# Optimizing an antibody Fv against CutA1

The target is the CutA1 divalent ion tolerance protein from Comamonadaceae.

Target sequence: MPAGADTPNLCVVTTTVGSAQDARRLAQAAVHARLAACVQVETITSHFRWEGAVQEEAEWRLTCKTAPRAAEALLALLDEQHPYALPEMVVQRLQASPAYGQWVDGEVAP

Starting design, VH and VL, each numbered sequentially: VH: EVQLQQSGAELVKPGASVKLSCTSSGFTSTNSVMQWVKQRPEEGLEWIGRINIANGVTKYDPKFQGKATITVDTSSNTAYLQLNSLTSEDTALYYCTRLLDRHGLSKVYWGQGTLVTVSA VL: DIQMTQSPASLSASVGETVTITCRASGNIGSNLSWFQQKQGKSPQLLVYSASRLADGVPSRFSGSGSGTQYSLKINSLQPEDFGTYYCQHSTSSSTTFGGGTKLEIK

Predicted starting complex, target first:
């Protein structure tokens, strides 16, 4: 019987920035600090209410793959360096395949 | 119409404390950051700190740790700056700002400034 | 800590001229730089954010550029209402730093 089948072995932290340069900077910072094993960057379009009206803005989404034990430290790094004053940060606790979860855990600092 | 109205000028003695206020009106959203900025006569702008309206979390420039305390009363839409142990170096114009900065858009509103004069 | 060095400290120019003000960051700040204008006796006003994006209502004769550590504010065809003091600003979710300012005076 697989132990921990329902126990999250991965955290994914998602945030967005307004330029490719800022996305690269944050992704490199998180990986260099070993607070994320991998950061994937995607171009997106955001629709949101802004001062009473719906806006449409191009953004870059960062999907940071980390171990559950490092999620808080990763959030602190992103908060310290984020270009927005009011960034959105979403944390998901997930079950990855065992091999991937083990790789992520090994790349994240102890 | 969005407005930030700051409290009136203060004339205070060295060693005293003062509490400045900044009241927001005309806003349709409470999701913002309030900041305080110091400007001494004929000098540049110095950031004091900020408070996130939604969760009350504050951040300060290290130079103002222990000197300044930023609070907010959301029921009255008013932010406050308390300055302690005043000296002549605290004589300055103090601005409040309200900052909306997310999803690649930024908008900032400024109050009119409050002059604090510290005089023996 | 990121430090912002702004130049020149002062600048005189005639109406109709084009001027450029520069700001240097002590480390890579990407596109995360804003420009403010402060007219004498008035509160500062946002001109440019994200290095090159004009704030609402700002005339197109203003433009911002730069990335990494070097940034410029350009004012084409200077108008009488453009004189005052200009500040660059780097801001994150945790802190804000202003440049030292550039006073723009009309000859």
């Amino acid at each position: 019987m697989p132990a921990g089948a329902d126990t999250p072995n991965l955290c994914v932290v998602t945030t967005t920035v307004g330029s490719a340069q800022d996305a690269r900077r944050l992704a490199q910072a998180a990986v260099h600090a070993r607070l994320a094993a991998c950061v994937q960057v995607e171009t997106i379009t955001s629709h949101f209410r802004w001062e009473g009206a719906v806006q449409e803005e191009a953004e870059w989404r960062l999907t940071c793959k980390t171990a559950p034990r490092a999620a808080e430290a990763l959030l602190a790094l992103l908060d310290e360096q984020h270009p927005y004053a009011l960034p959105e940060m979403v944390v998901q606790r997930l079950q990855a395949s065992p091999a991937y979860g083990q790789w992520v855990d090994g790349e994240v600092a102890p | 119409e969005v407005q930030l109205q700051q409290s009136g000028a203060e004339l205070v003695k060295p060693g005293a404390s003062v509490k400045l206020s900044c009241t927001s009106s005309g806003f349709t959203s409470t999701n913002s950051v309030m900041q305080w900025v110091k400007q001494r006569p004929e000098e540049g702008l110095e950031w004091i700190g900020r408070i996130n309206i939604a969760n009350g979390v504050t951040k300060y420039d290290p130079k103002f740790q222990g000197k300044a305390t930023i609070t907010v009363d959301t029921s009255s839409n008013t932010a406050y700056l308390q300055l302690n142990s005043l000296t002549s170096e605290d004589t300055a114009l103090y601005y409040c700002t309200r900052l909306l900065d997310r999803h690649g858009l930024s908008k900032v509103y400024w109050g009119q400034g409050t002059l604090v004069t510290v005089s023996a | 800590d990121i430090q912002m060095t702004q130049s020149p400290a002062s600048l005189s120019a005639s109406v109709g001229e084009t001027v450029t003000i520069t700001c240097r960051a002590s480390g890579n700040i990407g596109s995360n730089l804003s420009w403010f204008q402060q007219k004498q006796g008035k509160s500062p006003q946002l001109l440019v954010y994200s290095a090159s994006r004009l704030a609402d209502g700002v005339p197109s004769r203003f433009s911002g550029s730069g990335s990494g550590t070097q940034y410029s504010l350009k004012i084409n065809s200077l108008q009488p209402e453009d004189f005052g003091t200009y500040y660059c600003q780097h801001s994150t979710s945790s802190s804000t730093t202003f440049g030292g300012g550039t006073k723009l005076e009309i000859k």

Every structure and every effect described here is computed by a model; no experiment has yet tested any of them.

## 1. VH 105 and 109, VL 31

The starting design is the first template. This mutant carries three edits: L to Y at position 105 and Y to F at position 109 in VH, and S to D at position 31 in VL. In the template, VH L105 packs against target F48, W50, Q55 and E57, VH Y109 hydrogen-bonds to E51, and VL S31 hydrogen-bonds to S19 and D22.

The predicted effect is negative, so the template stays. Y105 leaves the F48/W50 surface for P83 and Y84, F109 loses its contact, and VL D31 sits near D22. Two acids side by side probably repel, though the three edits cannot be separated.

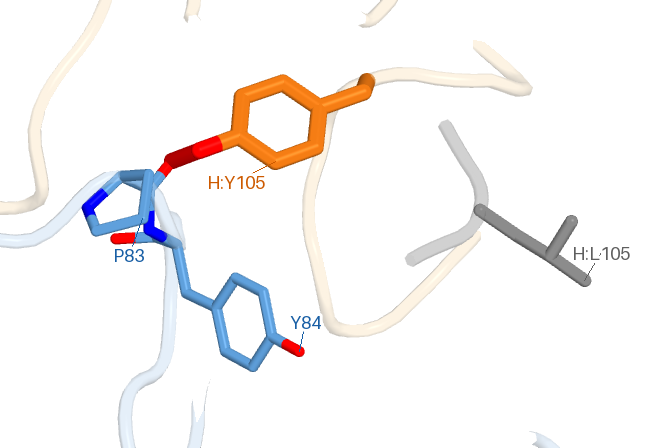
VH L to Y at position 105, with the old binder laid onto the new pose: old side chain gray, new one orange, target residues P83 and Y84 blue. These views use one predicted model apiece and draw its polar contacts as dashes; only those that persist from model to model count as bonds in the text.

## 2. VH 100, VL 53

The edits are L to P at position 100 in VH and R to Y at position 53 in VL. VH L100 packs on target W50, and VL R53 forms a salt bridge with E57.

This mutant comes out far behind in the prediction, and the template is kept. The model no longer settles on a reliable pose, so there are no new contacts to read. Tyrosine cannot replace arginine's charge opposite E57, and proline stiffens the loop; either may contribute.

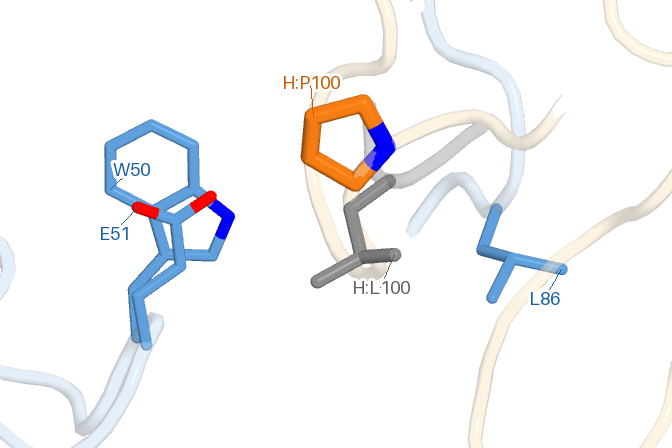
VH L to P at position 100, shown with target residues W50, E51 and L86.

## 3. VH 52 and 105, VL 53

Here VH takes N to W at position 52 and L to F at position 105, while VL takes R to T at position 53. N52 only grazes target L86. L105 covers F48, W50, Q55 and E57, and VL R53 pairs with E57.

The mutant is predicted to weaken binding, and the template does not change. W52 gains a hydrogen bond to the backbone of A85, but F105 swings over to Y84 and A85, and VL T53 touches nothing steadily. The salt bridges from VL 53 to E57 and from VH K107 to E51 are both gone, a plausible cost on such an acidic surface.

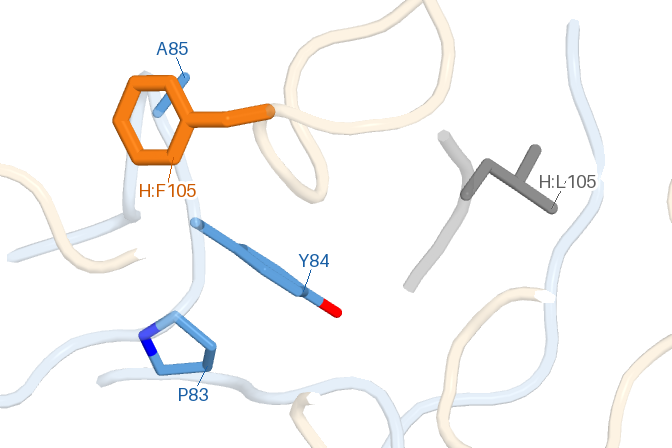
VH L to F at position 105, with the old binder laid onto the new pose, beside target residues P83, Y84 and A85.

## 4. VH 100 and 105, VL 28

The three edits are L to M at position 100 and L to G at position 105 in VH, and N to L at position 28 in VL. The two VH leucines pack on W50, with L105 also reaching F48, Q55 and E57. VL N28 lies at the edge, near R25.

The combination is predicted to be strongly deleterious and is dropped. Again the model gives no dependable pose. Glycine has no side chain with which to cover F48 and W50, which may matter most, but no variant isolates it.

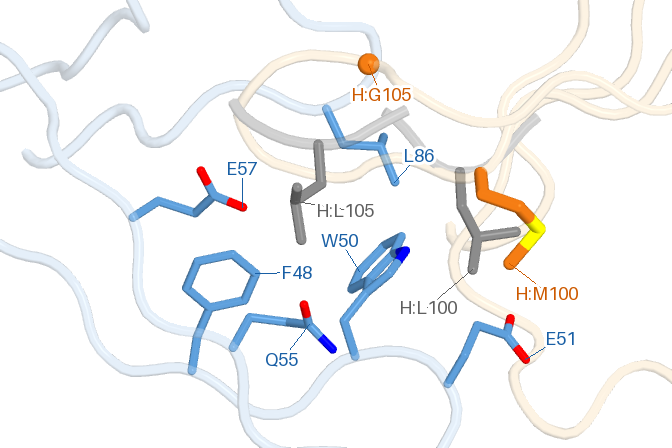
VH L to M at position 100 and L to G at position 105, with target residues F48, W50, E51, Q55, E57 and L86.

## 5. VH 103, 106 and 107

All three edits fall in one VH loop: H to S at position 103, S to E at position 106 and K to T at position 107. H103 packs on F48 and E59 and hydrogen-bonds to E59. S106 comes close to W50 without much contact, and K107 packs on E51 and forms a salt bridge with it.

The prediction puts this mutant behind the template, which remains in place. S103 keeps every listed contact of the histidine, E106 stays marginal, and T107 loses the salt bridge. One likely problem is the new acid at 106, in a neighborhood that already holds E51, E57 and E59.

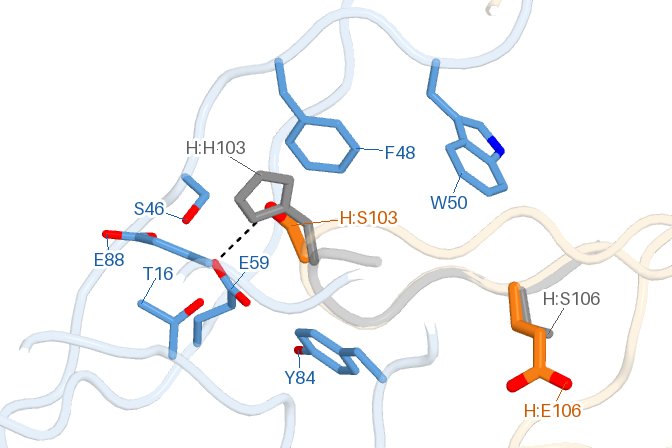
VH H to S at position 103 and S to E at position 106, among target residues T16, S46, F48, W50, E59, Y84 and E88.

## 6. VH 102, VL 32

This mutant pairs R to F at position 102 in VH with N to S at position 32 in VL. R102 packs on L86 and forms a salt bridge with E88; VL N32 packs on P83.

The predicted effect is positive, and both edits enter the template. F102 turns to F48 and W50, giving up the salt bridge, while VL S32 still packs on P83. VH K107 now also packs on W50. An aromatic ring against two aromatic target residues is a reasonable explanation for the gain, although the VL edit came with it.

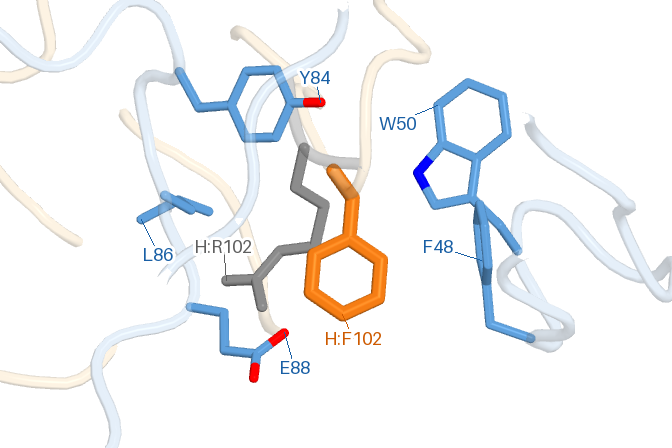
VH R to F at position 102, with target residues F48, W50, Y84, L86 and E88.

## 7. VH 109, VL 32 and 94

The edits are Y to I at position 109 in VH, and S to Y at position 32 and S to K at position 94 in VL. In the new template Y109 has only slight contact with E51. VL S32 packs on P83, and VL S94 hydrogen-bonds to the backbone of E80.

Binding is predicted to weaken greatly, so none of these edits is kept. With no trustworthy pose, the contacts cannot say which is responsible. Tyrosine at VL 32 is much larger than serine and may simply not fit.

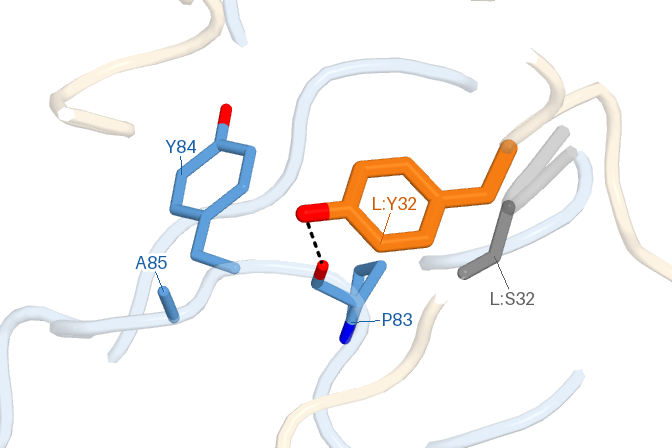
VL S to Y at position 32, near target residues P83, Y84 and A85.

## 8. VH 105 and 107, VL 91

Now VH receives L to K at position 105 and K to V at position 107, and VL receives S to G at position 91. L105 packs on F48, W50, Q55 and E57. K107 packs on W50 and pairs with E51, and VL S91 lies loosely beside H82 and P83.

This mutant comes out ahead in the prediction and becomes the template, all three edits included. K105 keeps the whole packing surface of the leucine and adds a hydrogen bond to Q55. V107 holds on to W50 but gives up the salt bridge, and G91 changes little. Lysine probably suits 105 because its long chain can pack while its charge sits among acids.

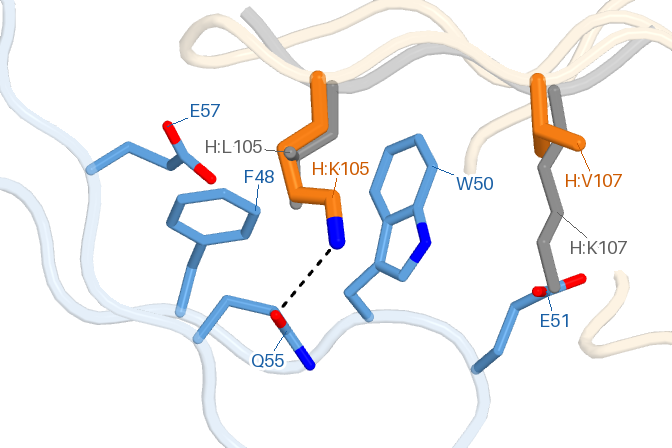
VH L to K at position 105 and K to V at position 107, with target residues F48, W50, E51, Q55 and E57.

## 9. VH 109, VL 30

Two edits are made: Y to F at position 109 in VH and G to D at position 30 in VL. Y109 packs on E51 and hydrogen-bonds to it, while VL G30 lies close to Q21, D22 and R25 with little real contact.

The predicted effect is strongly negative, and the template stands. The pose is too uncertain to interpret. Phenylalanine lacks the hydroxyl that could bond to E51, a likely loss, but the share due to VL D30 is unknown.

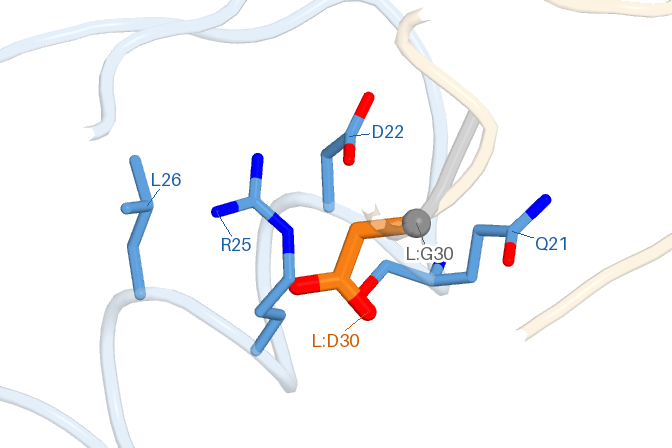
VL G to D at position 30, with the variant laid onto the earlier design's pose, near target residues Q21, D22, R25 and L26.

## 10. VH 104 and 106, VL 91

In VH, G becomes N at position 104 and S becomes K at position 106; in VL, G returns to S at position 91. G104 offers a backbone hydrogen bond to Y84. S106 is marginal near W50, as is VL G91 near H82 and P83.

The mutant is predicted to strengthen binding, and its three edits join the template. N104 keeps the backbone bond to Y84, packs on G18 and hydrogen-bonds to the backbone of A58. K106 and VL S91 still make little contact. Asparagine's polar side chain probably helps by offering a hydrogen bond that glycine cannot.

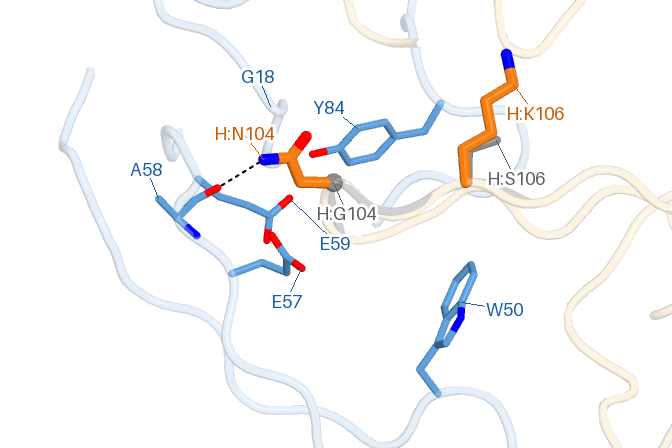
VH G to N at position 104 and S to K at position 106, with target residues G18, W50, E57, A58, E59 and Y84.

## 11. VH 50 and 101, VL 53

The edits are R to F at position 50 and D to S at position 101 in VH, with R to Y at position 53 in VL. R50 barely reaches A85. D101 packs on Y84 and A85, and both its backbone and its side chain hydrogen-bond to this stretch of the target. VL R53 pairs with E57.

The prediction is much worse than for the template, which is retained. S101 preserves the hydrogen bonds but no longer packs on Y84; F50 and VL Y53 have no steady contact. The lost charge pairing with E57 is a likely contributor.

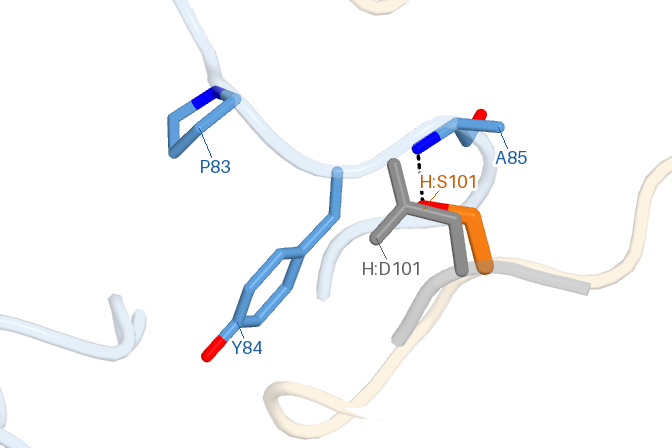
VH D to S at position 101, beside target residues P83, Y84 and A85.

## 12. VH 27, 104 and 109

This VH mutant combines F to R at position 27, N to R at position 104 and Y to F at position 109. F27 lies near E51 with minimal contact, N104 engages G18, A58 and Y84, and Y109 hydrogen-bonds to E51.

It is predicted to be deleterious, and the template holds. R104 actually adds contacts, hydrogen-bonding to the backbone of G18 as well as A58 and packing on E57, but R27 and F109 touch nothing steadily. The missing tyrosine hydroxyl may explain part of the loss.

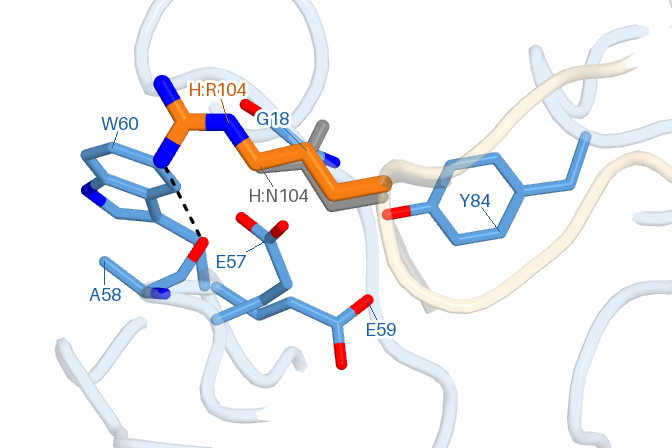
VH N to R at position 104, with target residues G18, E57, A58, E59, W60 and Y84.

## 13. VH 32, 33 and 104

The VH edits are S to R at position 32, V to D at position 33 and N to F at position 104. S32 skims L86, V33 packs on it, and N104 makes the G18, A58 and Y84 contacts described above.

The predicted effect is heavily negative, leaving the template as it was. R32 remains marginal and D33 loses L86. F104 keeps G18 and Y84 but not the hydrogen bond to A58. A charged acid is a poor match for greasy L86, a likely part of the problem.

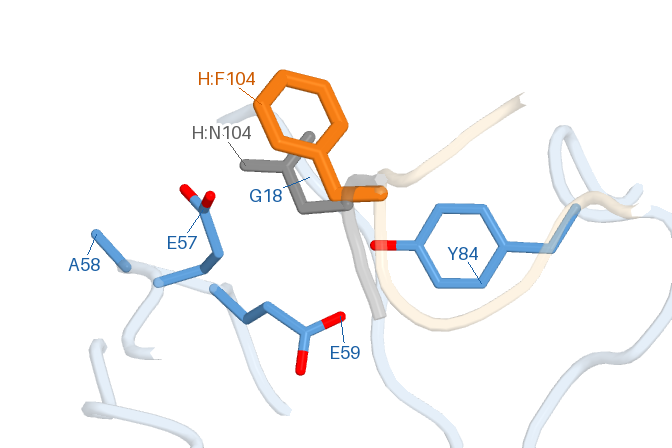
VH N to F at position 104, with target residues G18, E57, A58, E59 and Y84.

## 14. VH 52, 100 and 102

Three VH positions change: N to Y at 52, L to D at 100 and F to P at 102. N52 hardly meets L86, L100 packs on W50 and E51, and F102 packs on F48, W50 and L86.

This mutant falls far behind in the prediction and is not carried forward. Y52 gains packing on A85 and L86 plus a hydrogen bond to the backbone of A85. D100 hydrogen-bonds to W50, while P102 loses L86, and the backbone bonds from D101 to A85 and L86 vanish. Placing an acid near E51 is probably unfavorable.

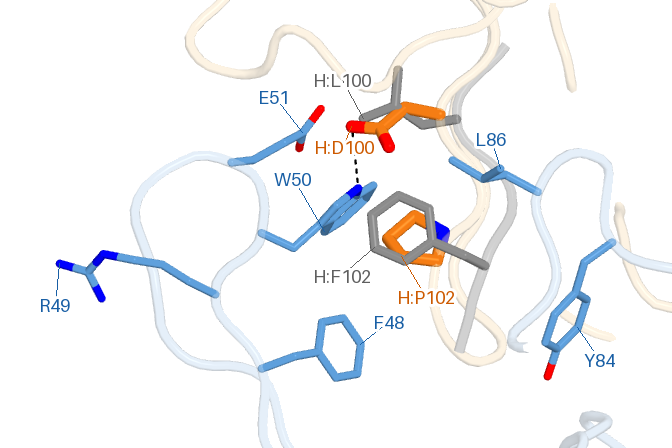
VH F to P at position 102 and L to D at position 100, with target residues F48, R49, W50, E51, Y84 and L86.

## 15. VH 101, VL 31 and 93

The edits are D to W at position 101 in VH, plus S to G at position 31 and S to A at position 93 in VL. D101 makes its packing and hydrogen bonds at Y84, A85 and L86. VL S31 bonds to Q21 and D22. VL S93 hydrogen-bonds to D79 through its side chain and to H82 and Y84 through its backbone, and packs on A85 and P87.

Together they are predicted to be highly deleterious, so the template persists. W101 keeps the backbone bonds but shifts its packing to P83 and Y84, and VL A93 retains only packing on Q81. Alanine has no hydroxyl to bond to D79, a likely loss.

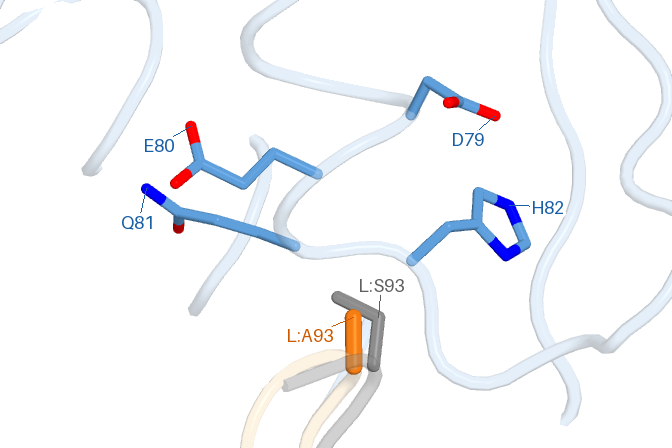
VL S to A at position 93, with the old binder laid onto the new pose, near target residues D79, E80, Q81 and H82.

## 16. VH 31 and 33, VL 53

VH takes N to V at position 31 and V to I at position 33; VL takes R to Q at position 53. N31 and V33 both pack on L86, and VL R53 holds its salt bridge with E57.

Predicted binding drops sharply, and the template is unchanged. I33 still packs on L86, but V31 and VL Q53 have no steady contact. Glutamine is polar but uncharged, so losing the attraction to E57 is a plausible cause.

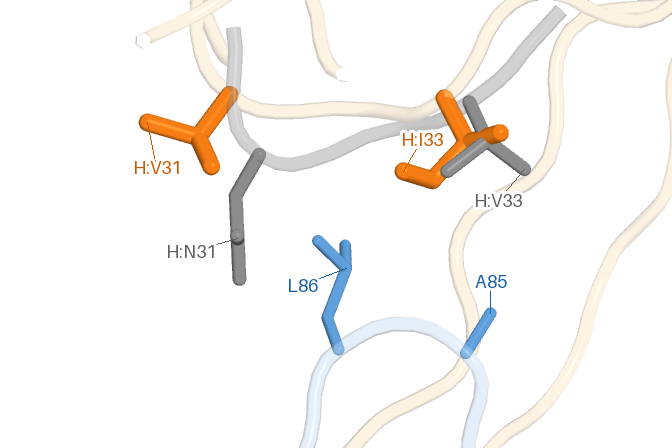
VH V to I at position 33 and N to V at position 31, with target residues A85 and L86.

## 17. VH 102, VL 93

This mutant joins F to P at position 102 in VH with S to V at position 93 in VL. F102 packs on F48, W50 and L86, and VL S93 makes the D79, H82, Y84, A85 and P87 contacts.

The predicted effect is negative by a wide margin, and neither edit is kept. P102 gives up L86. VL V93 still packs well and keeps its backbone bonding to H82, but its side chain cannot hydrogen-bond to D79. That lost polarity is a likely factor.

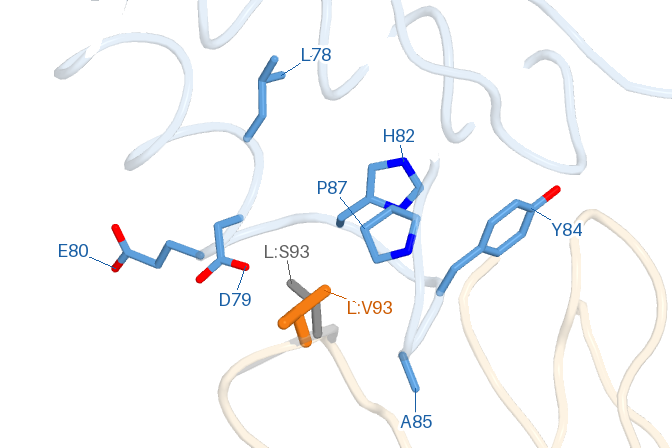
VL S to V at position 93 in the mutant with VH P102, near target residues L78, D79, E80, H82, Y84, A85 and P87.

## 18. VH 101 and 109, VL 93

The edits are D to M at position 101 and Y to K at position 109 in VH, and S to V at position 93 in VL. D101 anchors to Y84, A85 and L86, Y109 bonds to E51, and VL S93 bonds to D79.

The mutant is predicted to bind far less well, and the template survives. M101 keeps packing on Y84 and some backbone bonding to A85, K109 finds no steady contact despite its charge, and VL V93 again loses D79. Methionine cannot supply the polar side-chain bond that aspartate makes to A85's backbone, which probably hurts.

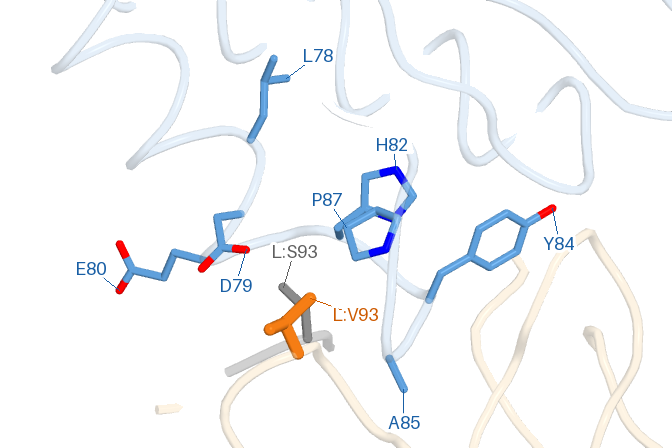
VL S to V at position 93 in the mutant with VH M101 and K109, near target residues L78, D79, E80, H82, Y84, A85 and P87.

## Final design

The best design is the mutant from trial 10, predicted to be far better than the start. It differs by F102, N104, K105, K106 and V107 in VH and S32 in VL.

Final design, VH and VL: VH: EVQLQQSGAELVKPGASVKLSCTSSGFTSTNSVMQWVKQRPEEGLEWIGRINIANGVTKYDPKFQGKATITVDTSSNTAYLQLNSLTSEDTALYYCTRLLDFHNKKVVYWGQGTLVTVSA VL: DIQMTQSPASLSASVGETVTITCRASGNIGSSLSWFQQKQGKSPQLLVYSASRLADGVPSRFSGSGSGTQYSLKINSLQPEDFGTYYCQHSTSSSTTFGGGTKLEIK

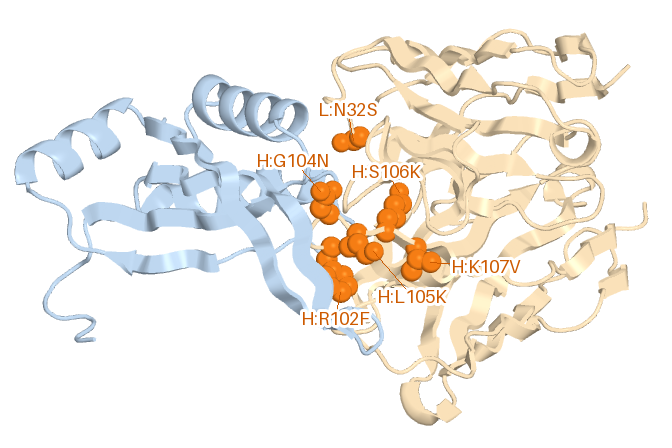
The whole final complex, with the target pale blue, the binder pale orange and the side chains that differ from the start as orange spheres.

## What this target wants from a binder

The predictions favor a VH loop, 99 to 109, that covers F48 and W50 while respecting the acids around them. Position 102 favors an aromatic side chain; proline there appears only in mutants that fall far behind. Position 105 favors lysine, which packs and suits nearby E57, whereas tyrosine and phenylalanine turn away and glycine offers nothing to pack. Asparagine looks best at 104, ahead of arginine and phenylalanine. At 106, lysine appears in a gain and glutamate in a loss.

Several positions are best left alone, as every mutant that changes them is predicted to do worse: L100, D101 and Y109 in VH, and R53 and S93 in VL. They call for, respectively, a greasy contact with W50, an aspartate at the Y84 to L86 stretch, a hydroxyl near E51, a positive charge facing E57, and a small polar side chain at D79. VH V33 should stay greasy against L86.

What to avoid is added acid near E51 or D22, and the loss of polar groups that meet D79 or E57. These lessons keep their doubt: every mutant combines edits, so no single effect is isolated.